How might a nanobody be fitted to the cyclophilin TM1367-like domain-containing protein from the TACK group of archaea? The sequence shown for it may be only one domain of the protein.

Target: MGVDVAVPTSYRVRFELEGLGEAMGELVRIYAPRTVEALVRAMPIRGRAYPAEGYVYMQVPVSMGVEKPRREVEAGSIAYWPQARALCVYFKPFKPRQEVSLLGRVTENLEVFEGVKVGTPMLVKRVS

The binder begins as this single-domain antibody of 112 residues, numbered straight along the chain.

Starting nanobody: EVQLVESGGGLVQAGGSLRLSCVASGITIENHLMAWYRQPPGNERDWVATILEGGTNYADSVKGRFTVSRDNAKNTLYLQMNSLEPEDTATYYCWDFGGQIWGQGTLVTVSS

A model of the two together, with the target as the first chain:
């Protein structure tokens, strides 16, 4: 890939959770180059977040195959699950039963995701 | 405790149709990301279809032939399978992404 100096190695993003607050994250291009770029290109992404055991997920308008697949993620991981076209934020360590593309990590206020209820409006946008 | 129980599998000739059901208890499926997977004999489980409020998604091999849906009043997920091919032979599983829970499976055999 021909990359000039203007293409960043990572993107800072903000998660805005209606009624709960905000979190900051970092999407790292080298983890999943095509997926990260497609997500950033689609931002701002508005959707509905759903709670699960140890993570939160939201469908996104991005259709990609898995990149550099992982079957284990740490607390704070941001990942993409291709089969559901879903962005996932893990607030506990987790071993997904399907392969996911690791995208980056939450850098501030990870705990806000623990308060997510079914259908919580969430906005994900690039801040730098 | 969450339970998912699949049914509706059986023997069908190529070109035929079959509808699978997955009855859920312990969750409200309307609020969950649900999926169908299948495991062909001697192989790993493969993703088939996913349904959530924002829409549905299908594996390329089943697009146009399979339709995932749900009946919220019955807390039941469906997979309508049309134009079945011998390569669709597999045990079909319902999956709750949020709970990371599989059902017990229902066998579909497609004969030529």
């Amino acid at each position: 890939m021909g990359v000039d100096v203007a293409v960043p190695t990572s993107y800072r993003v903000r998660f805005e959770l209606e009624g709960l607050g905000e979190a900051m994250g970092e999407l790292v291009r080298i983890y999943a180059p095509r997926t990260v770029e497609a997500l950033v290109r689609a931002m701002p992404i508005r959707g509905r977040a759903y709670p699960a055991e140890g993570y939160v997920y939201m469908q996104v308008p991005v259709s990609m195959g898995v990149e550099k697949p992982r079957r284990e993620v740490e607390a704070g991981s941001i990942a993409y699950w291709p089969q559901a076209r879903a962005l996932c934020v893990y607030f506990k360590p987790f071993k997904p039963r399907q392969e996911v593309s690791l995208l980056g990590r939450v850098t501030e206020n990870l705990e806000v995701f623990e308060g997510v209820k079914v259908g919580t409006p969430m906005l994900v946008k690039r801040v730098s | 405790e969450v339970q998912l129980v699949e049914s509706g599998g059986g023997l069908v000739q190529a070109g035929g149709s079959l509808r699978l059901s997955c009855v859920a208890s312990g969750i409200t499926i309307e609020n969950h990301l649900m999926a169908w997977y299948r495991q062909p004999p001697g192989n790993e489980r493969d993703w088939v279809a996913t349904i959530l409020e924002g829409g549905t998604n299908y594996a390329d091999s089943v697009k146009g032939r399979f339709t995932v849906s749900r009946d919220n009043a019955k807390n039941t997920l469906y997979l309508q399978m049309n134009s079945l091919e011998p390569e669709d032979t597999a045990t079909y599983y319902c999956w709750d992404f949020g709970g990371q829970i599989w059902g017990q499976g229902t066998l579909v055999t497609v004969s030529s």

How does it sit? The model cannot place it dependably, so no starting contact can be trusted. Its three variable loops, CDR1, CDR2 and CDR3, are the parts a nanobody usually turns toward its target. Each mutant below is compared with the parent, meaning the best design so far. Structures and rankings alike are computed; nobody has measured binding here, so every verdict is a forecast.

What happens when CDR3 takes F97N and G99R together? Neither Phe97 nor Gly99 has a reliable contact beforehand. This mutant ranks better in the prediction, and it becomes the parent. Binder Asn97 now hydrogen-bonds to target Tyr55 and rests against target Trp81, while Arg99 only grazes target Glu53. A polar side chain probably suits the first spot, though the two replacements are not separated.

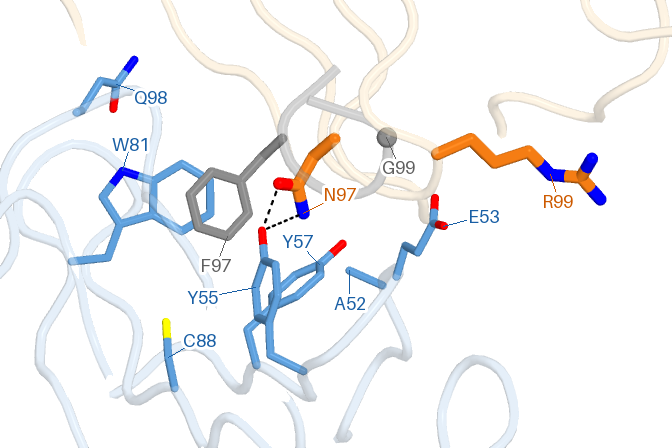
Close-up of F97N and G99R, with old side chains gray, new ones orange and target residues blue, including Tyr55, Trp81 and Glu53. The close-ups each come from a single predicted structure, whose polar contacts are dashed; the text goes by what most predictions agree on, which may be fewer bonds.

Can CDR2 and CDR3 be changed together, with G55Y, T56V, R99L and Q100I? In the parent, Gly55 lightly meets target Gln59, Thr56 lightly meets Arg85, Arg99 grazes Glu53, and Gln100 lies against Phe94. The predicted effect is strongly negative, and the parent stays. The model no longer gives a reliable placement. Leucine lacks the positive charge that arginine can offer Glu53, which may contribute.

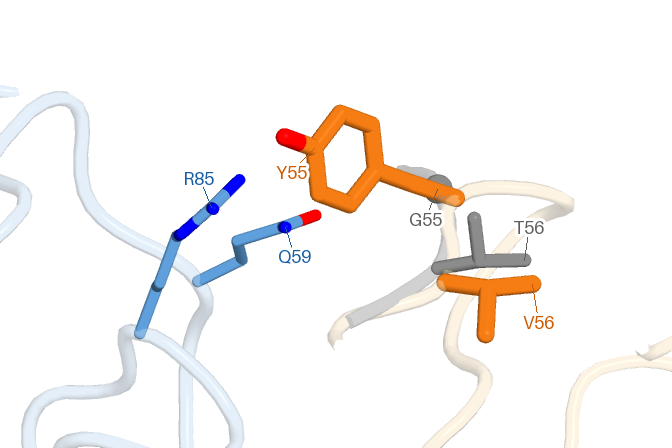
Close-up of G55Y and T56V, with the mutant laid onto the earlier design's pose, near target Gln59 and Arg85.

What do N31T and L33G do in CDR1? Asn31 makes slight contact with target Tyr50 and Val118. Leu33 does more: its backbone hydrogen-bonds to Tyr57, and it sits against Tyr57 and Trp81. This pair is disfavored by the calculation, so the parent is kept. The new contacts cannot be read with confidence. Glycine has no side chain to set against the two aromatics, a plausible part of the loss.

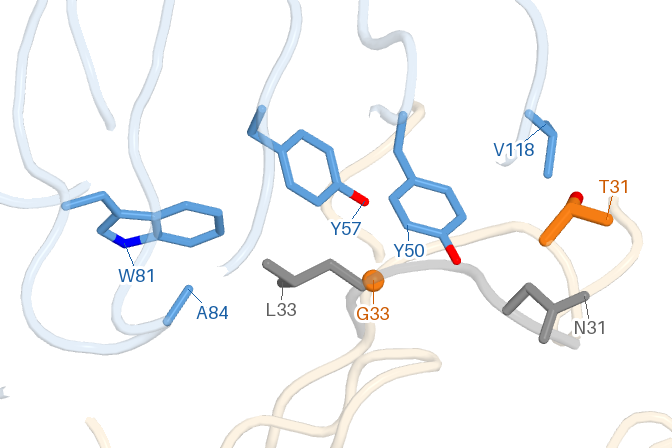
Close-up of L33G and N31T, with target Tyr50, Tyr57, Trp81, Ala84 and Val118.

Would N31F with L33P fare differently? The starting contacts are the same: Asn31 lightly on target Tyr50 and Val118, Leu33 on Tyr57 and Trp81 with a backbone hydrogen bond to Tyr57. The mutant ranks worse in the model, and the parent remains. Again the placement is uncertain. Proline restricts the backbone, which may disturb the bond to Tyr57, but Phe31 could equally be involved.

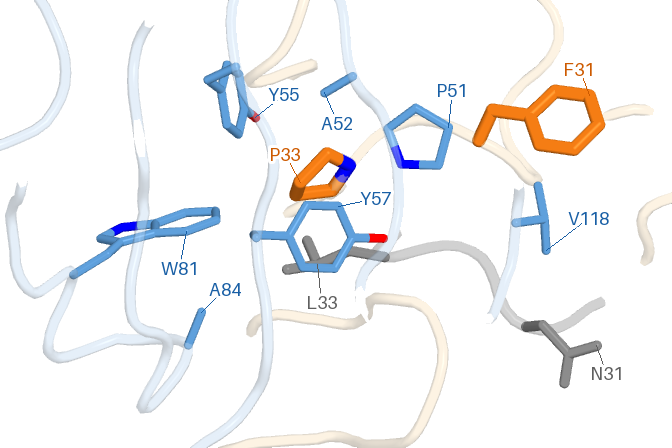
Close-up of L33P and N31F, with target residues including Tyr55, Tyr57, Trp81 and Val118.

And what of N31R, L33N, G55F and Q100T, spread over all three loops? They replace Asn31's light touch on target Tyr50 and Val118, Leu33's contacts with Tyr57 and Trp81, Gly55's brush with Gln59, and Gln100's packing against Phe94. Together they are expected to hurt badly; the parent stands. No trustworthy interface emerges. Polar asparagine is probably a poorer partner than leucine for the aromatic pair, though four changes share the blame.

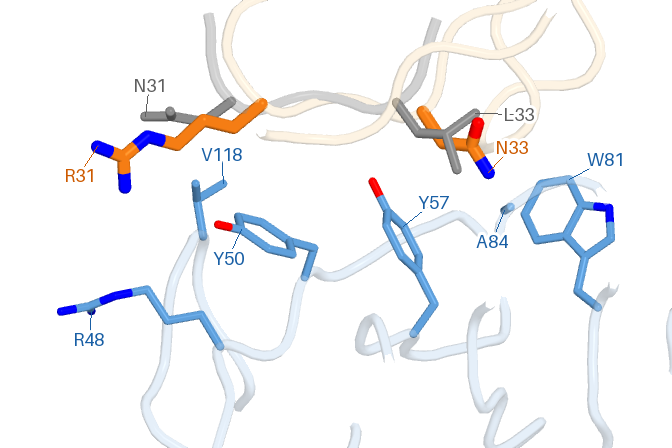
Close-up of L33N and N31R, with target Arg48, Tyr50, Tyr57, Trp81, Ala84 and Val118.

What if L33A is joined by L52F? Leu33 holds Tyr57 and Trp81 as before, and Leu52, in CDR2, leans on target Gln59. The calculation favors this mutant by a wide margin, and both replacements carry forward in the new parent. Ala33 keeps all of Leu33's contacts. Phe52 reaches Tyr50, Tyr57, Met58, Gln59 and Ala86, and its backbone hydrogen-bonds to Gln59. Asn31 now rests on Tyr50, and Thr50 on Gln83 and Ala84. In exchange, binder Glu53 loses its salt bridge with target Arg48, and Trp95 leaves Trp81. The broad aromatic ring likely explains much of Phe52's added contact.

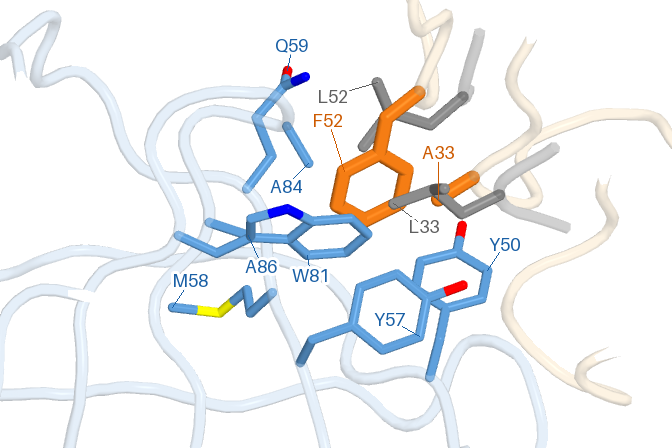
Close-up of L52F and L33A, with target Tyr50, Tyr57, Met58, Gln59, Trp81, Ala84 and Ala86.

Does the new parent accept N31Y, H32Y, N97V and Q100Y? Asn31 lies on target Tyr50, His32 on Val118, and Gln100 on Phe94; Asn97 hydrogen-bonds to Tyr55 and packs against Tyr57 and Trp81. The predicted effect is negative, and large, so nothing is carried forward. The pose becomes unreliable. Valine's side chain cannot hydrogen-bond as asparagine's can, one possible cause among four replacements.

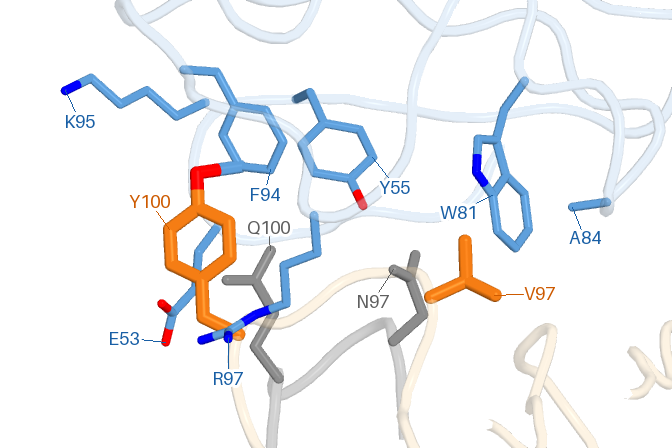
Close-up of N97V and Q100Y, with target residues including Glu53, Tyr55, Trp81 and Phe94.

How does CDR2 respond to F52Y and E53T? Phe52 covers target Tyr50, Tyr57, Met58, Gln59 and Ala86, with a backbone hydrogen bond to Gln59. Its neighbor Glu53 both hydrogen-bonds to Tyr50 and packs on it. This mutant ranks far worse in the prediction, leaving the parent in place. No dependable contacts replace the old ones. Tyrosine adds a polar hydroxyl and threonine removes a charge; either may matter.

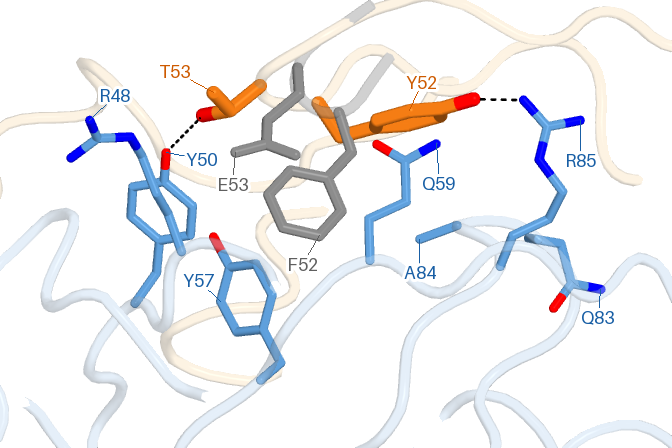
Close-up of F52Y and E53T, with target residues including Arg48, Tyr50, Tyr57 and Gln59.

What about N31D, G54Y, G98Y and Q100T? Asn31 meets target Tyr50, Gly54 has no lasting contact, Gly98 skims Pro51, Ala52, Glu53 and Tyr57, and Gln100 packs on Phe94. The calculation strongly disfavors the set, and the parent holds. The model loses a clear placement. Tyrosine is far bulkier than glycine, so crowding at position 98 is a reasonable suspicion, not a demonstrated cause.

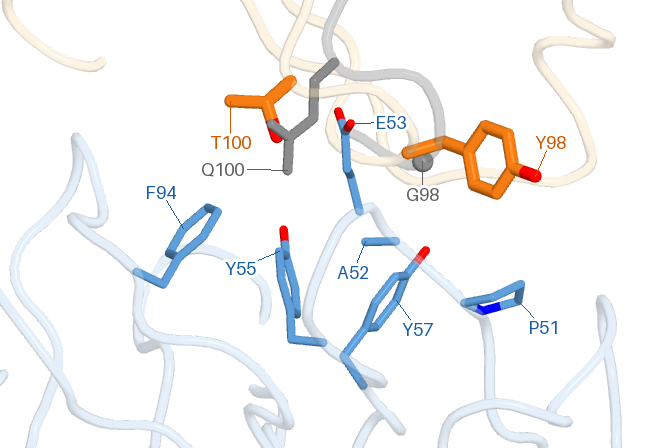
Close-up of G98Y and Q100T, with target residues including Pro51, Ala52, Glu53, Tyr57 and Phe94.

Is a smaller change at 98 easier, when G98T comes with T56D? Thr56 has a backbone hydrogen bond to target Arg85, and Gly98 lightly touches Pro51, Ala52, Glu53 and Tyr57. Together the two are expected to hurt, by a large amount, and the parent is unchanged. Yet Asp56 keeps the bond to Arg85, and Thr98 gains one to Tyr57; only Phe52's contact with Met58 disappears. These contacts do not explain so large a drop.

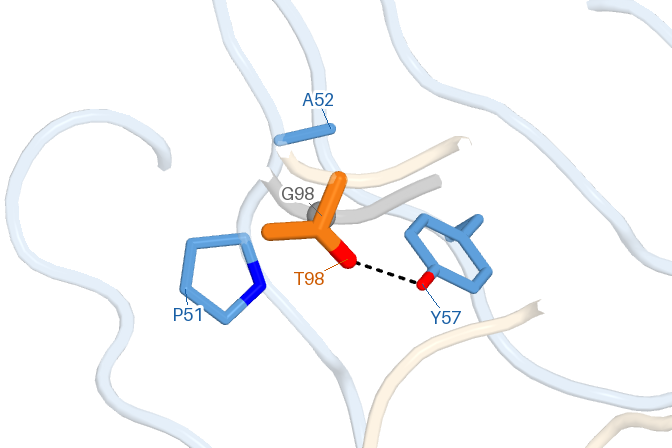
Close-up of G98T, with target Pro51, Ala52 and Tyr57.

Can F52V and E53N preserve the CDR2 surface? Phe52 spans target Tyr50, Tyr57, Met58, Gln59 and Ala86 and bonds through its backbone to Gln59, while Glu53 bonds to and packs on Tyr50. The mutant falls far behind the parent in the predicted ranking and is dropped. Val52 reaches only Tyr57 and Gln59. Asn53 still lies on Tyr50 and adds a backbone hydrogen bond to Tyr57, and Trp95 gains Gln98, but Asn31 leaves Tyr50 and Ala33 loses its contacts with Tyr57. Valine is smaller than phenylalanine and has no ring, which fits the reduced coverage.

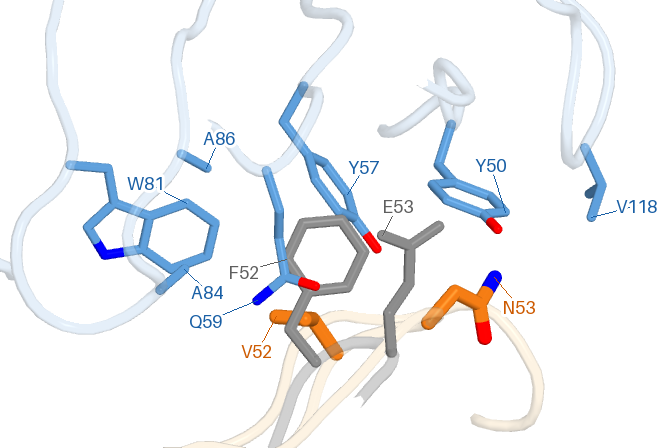
Close-up of F52V and E53N, with target residues including Tyr50, Tyr57, Gln59, Trp81 and Ala86.

What do N31W, H32I, G54R and G98T do as a group? Asn31 packs on target Tyr50, His32 on Val118; Gly54 has no steady partner, and Gly98 skims Pro51, Ala52, Glu53 and Tyr57. The predicted effect is positive, and all four replacements enter the new parent. Trp31 stays on Tyr50, Ile32 lightly meets Tyr50 and Tyr57, and Arg54 remains without a steady contact. Thr98 forms a backbone-to-backbone hydrogen bond with Glu53. Elsewhere, Phe52 adds Ala84, and binder Arg99 now packs on target Glu53 and forms a salt bridge with it. Those opposite charges plausibly help, but no single replacement can claim the gain.

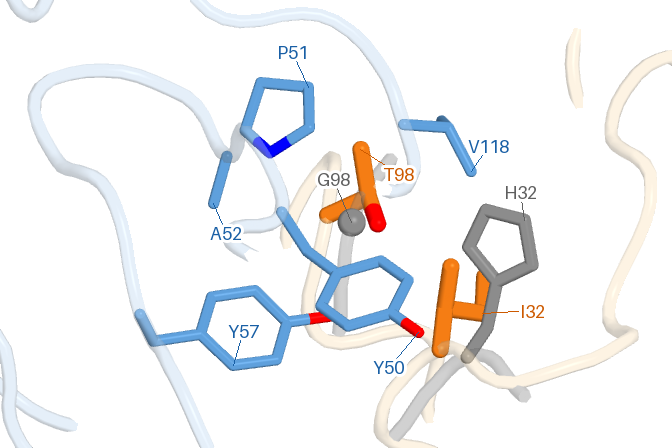
Close-up of G98T and H32I, with target Tyr50, Pro51, Ala52, Tyr57 and Val118.

Are T56I and Q100T tolerated here? Thr56 hydrogen-bonds through its backbone to target Arg85, and Gln100 lies on Phe94. The pair ranks far worse by calculation, so the parent remains. Neither new residue finds a steady contact. Trp31 moves from Tyr50 to Val118, Phe52 loses Met58, and Asn57's side chain loses its hydrogen bond to the backbone of Pro82. The weakened network fits the decline, without showing which replacement starts it.

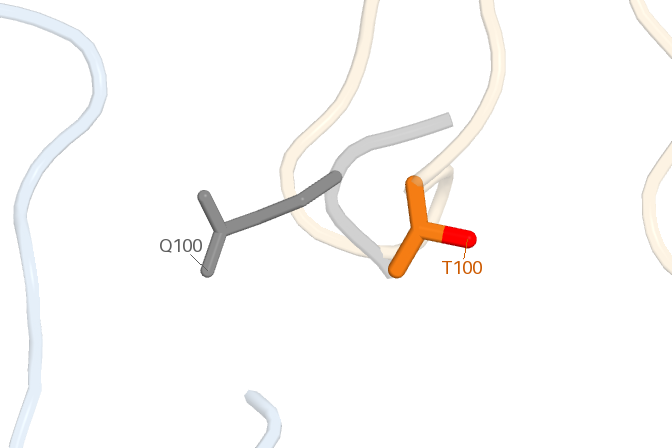
Close-up of Q100T, with the old binder laid onto the new pose and no target residue close enough to be drawn.

What follows W31N, R54D, N97F and T98A? Trp31 packs on target Tyr50, Arg54 has no steady contact, Asn97 bonds to Tyr55 and rests on Trp81, and Thr98 shares a backbone-to-backbone bond with Glu53. The calculation disfavors this mutant heavily, and the parent persists. Its placement is too uncertain to interpret. Phenylalanine's side chain cannot hydrogen-bond like asparagine's, a possible factor alongside the other three changes.

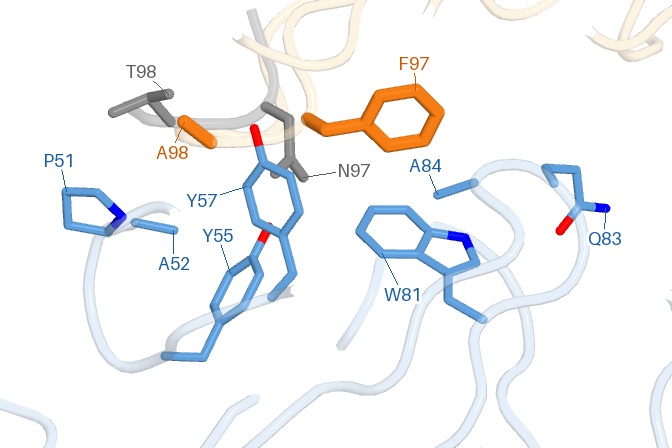
Close-up of N97F and T98A, with target residues including Pro51, Ala52, Tyr55, Tyr57 and Trp81.

Could A33K and E53P work together? Ala33 sits against target Tyr57 and Trp81, with a backbone hydrogen bond to Tyr57; Glu53 bonds to and packs on Tyr50. They are expected to hurt severely, and the parent is retained. No credible pose remains. Lysine brings length and charge to a place where small alanine fits, while proline removes glutamate's acidic group, so either could be harmful.

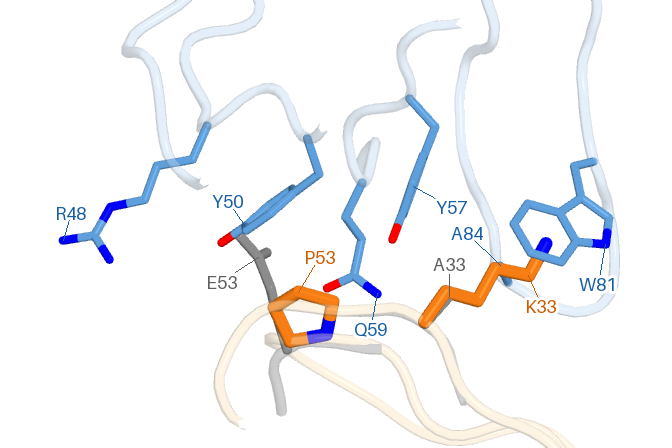
Close-up of A33K and E53P, with the mutant laid onto the earlier design's pose, near target residues including Arg48, Tyr50, Tyr57 and Trp81.

Is leucine acceptable again at 52, in F52L with N97F? Phe52 covers target Tyr50, Tyr57, Met58, Gln59, Ala84 and Ala86, with a backbone bond to Gln59; Asn97 bonds to Tyr55 and packs on Trp81. The predicted ranking drops far below the parent, which stays. Leu52 keeps only Gln59 and Ala84. Phe97 bonds to Tyr55 through its backbone and covers Tyr57, Trp81 and Ala84. Thr50's side chain gains a bond to the backbone of Gln83, and binder Glu53 a salt bridge with Arg48, but Ala33 leaves Trp81, and Thr50 and Asn57 no longer pack on Gln83. Losing the ring at 52 probably costs more than these gains return.

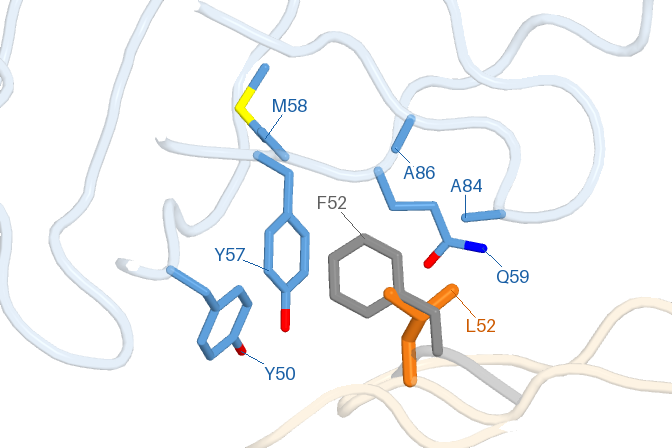
Close-up of F52L, with target Tyr50, Tyr57, Met58, Gln59, Ala84 and Ala86.

Does a larger aromatic do better, with F52W and Q100W? Phe52 has the same broad contacts, from target Tyr50 to Ala86, and Gln100 packs on Phe94. The predicted effect is sharply negative; the parent is kept. The model cannot settle the complex. Tryptophan may simply be too large at one or both positions.

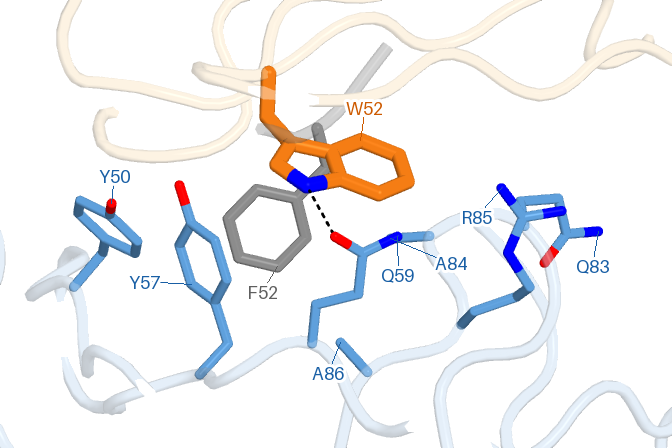
Close-up of F52W, with target residues including Tyr50, Tyr57, Gln59, Ala84 and Ala86.

And F52H with E53W? Phe52 still spans that patch of target residues, and Glu53 bonds to and packs on Tyr50. This mutant ranks much worse in the model and is not carried forward. Its contacts cannot be trusted. Histidine is more polar than phenylalanine, and tryptophan lacks glutamate's charge; both are plausible faults.

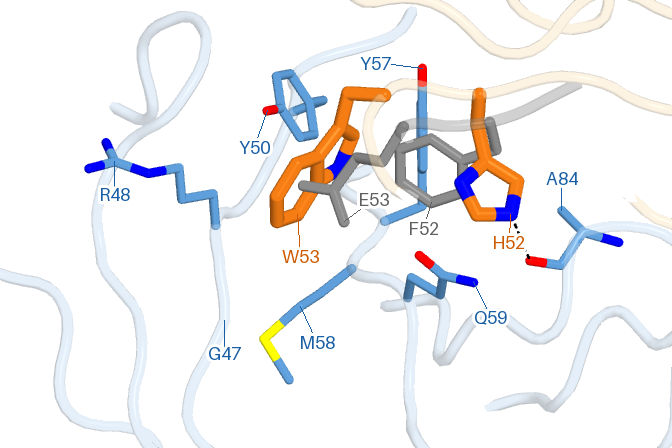
Close-up of F52H and E53W, with target residues including Arg48, Tyr50, Tyr57, Met58 and Gln59.

Which design finishes best? It is the parent carrying F97N, G99R, L33A, L52F, N31W, H32I, G54R and G98T. It is predicted to rank far better than the start, with a confidently modelled interface.

Best design: EVQLVESGGGLVQAGGSLRLSCVASGITIEWIAMAWYRQPPGNERDWVATIFERGTNYADSVKGRFTVSRDNAKNTLYLQMNSLEPEDTATYYCWDNTRQIWGQGTLVTVSS

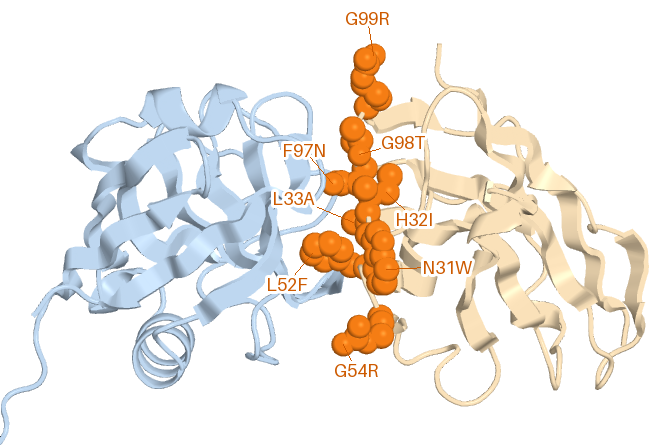
The whole final complex, with the target pale blue, the binder pale orange and the side chains that differ from the start as orange spheres.

What, then, does this target want from a binder? The predictions favor phenylalanine at 52, spread over Tyr50, Tyr57, Met58, Gln59, Ala84 and Ala86; tyrosine, tryptophan, histidine, leucine and valine all accompany large drops. Beside it, they favor acidic Glu53 facing Tyr50, and small, nonpolar Ala33 against Tyr57 and Trp81, rather than glycine, proline, asparagine or lysine.

In CDR3, they favor polar Asn97 for Tyr55, positive Arg99 for target Glu53, and Gln100 against Phe94. Thr98 appears in the best design, but also in a poor mutant with T56D, so its own value is unclear. So is that of Trp31: phenylalanine and tyrosine there fail only in company. Keeping Thr56 and Gly55 looks prudent, while Asn57, which bonds to the backbone of Pro82 and Gln83, is never tested.

What is best avoided is trimming or enlarging the ring at 52, placing charge or bulky polarity at 33, and giving up the charges at 53 and 99. Because every mutant combines replacements, these remain predicted preferences, not isolated effects.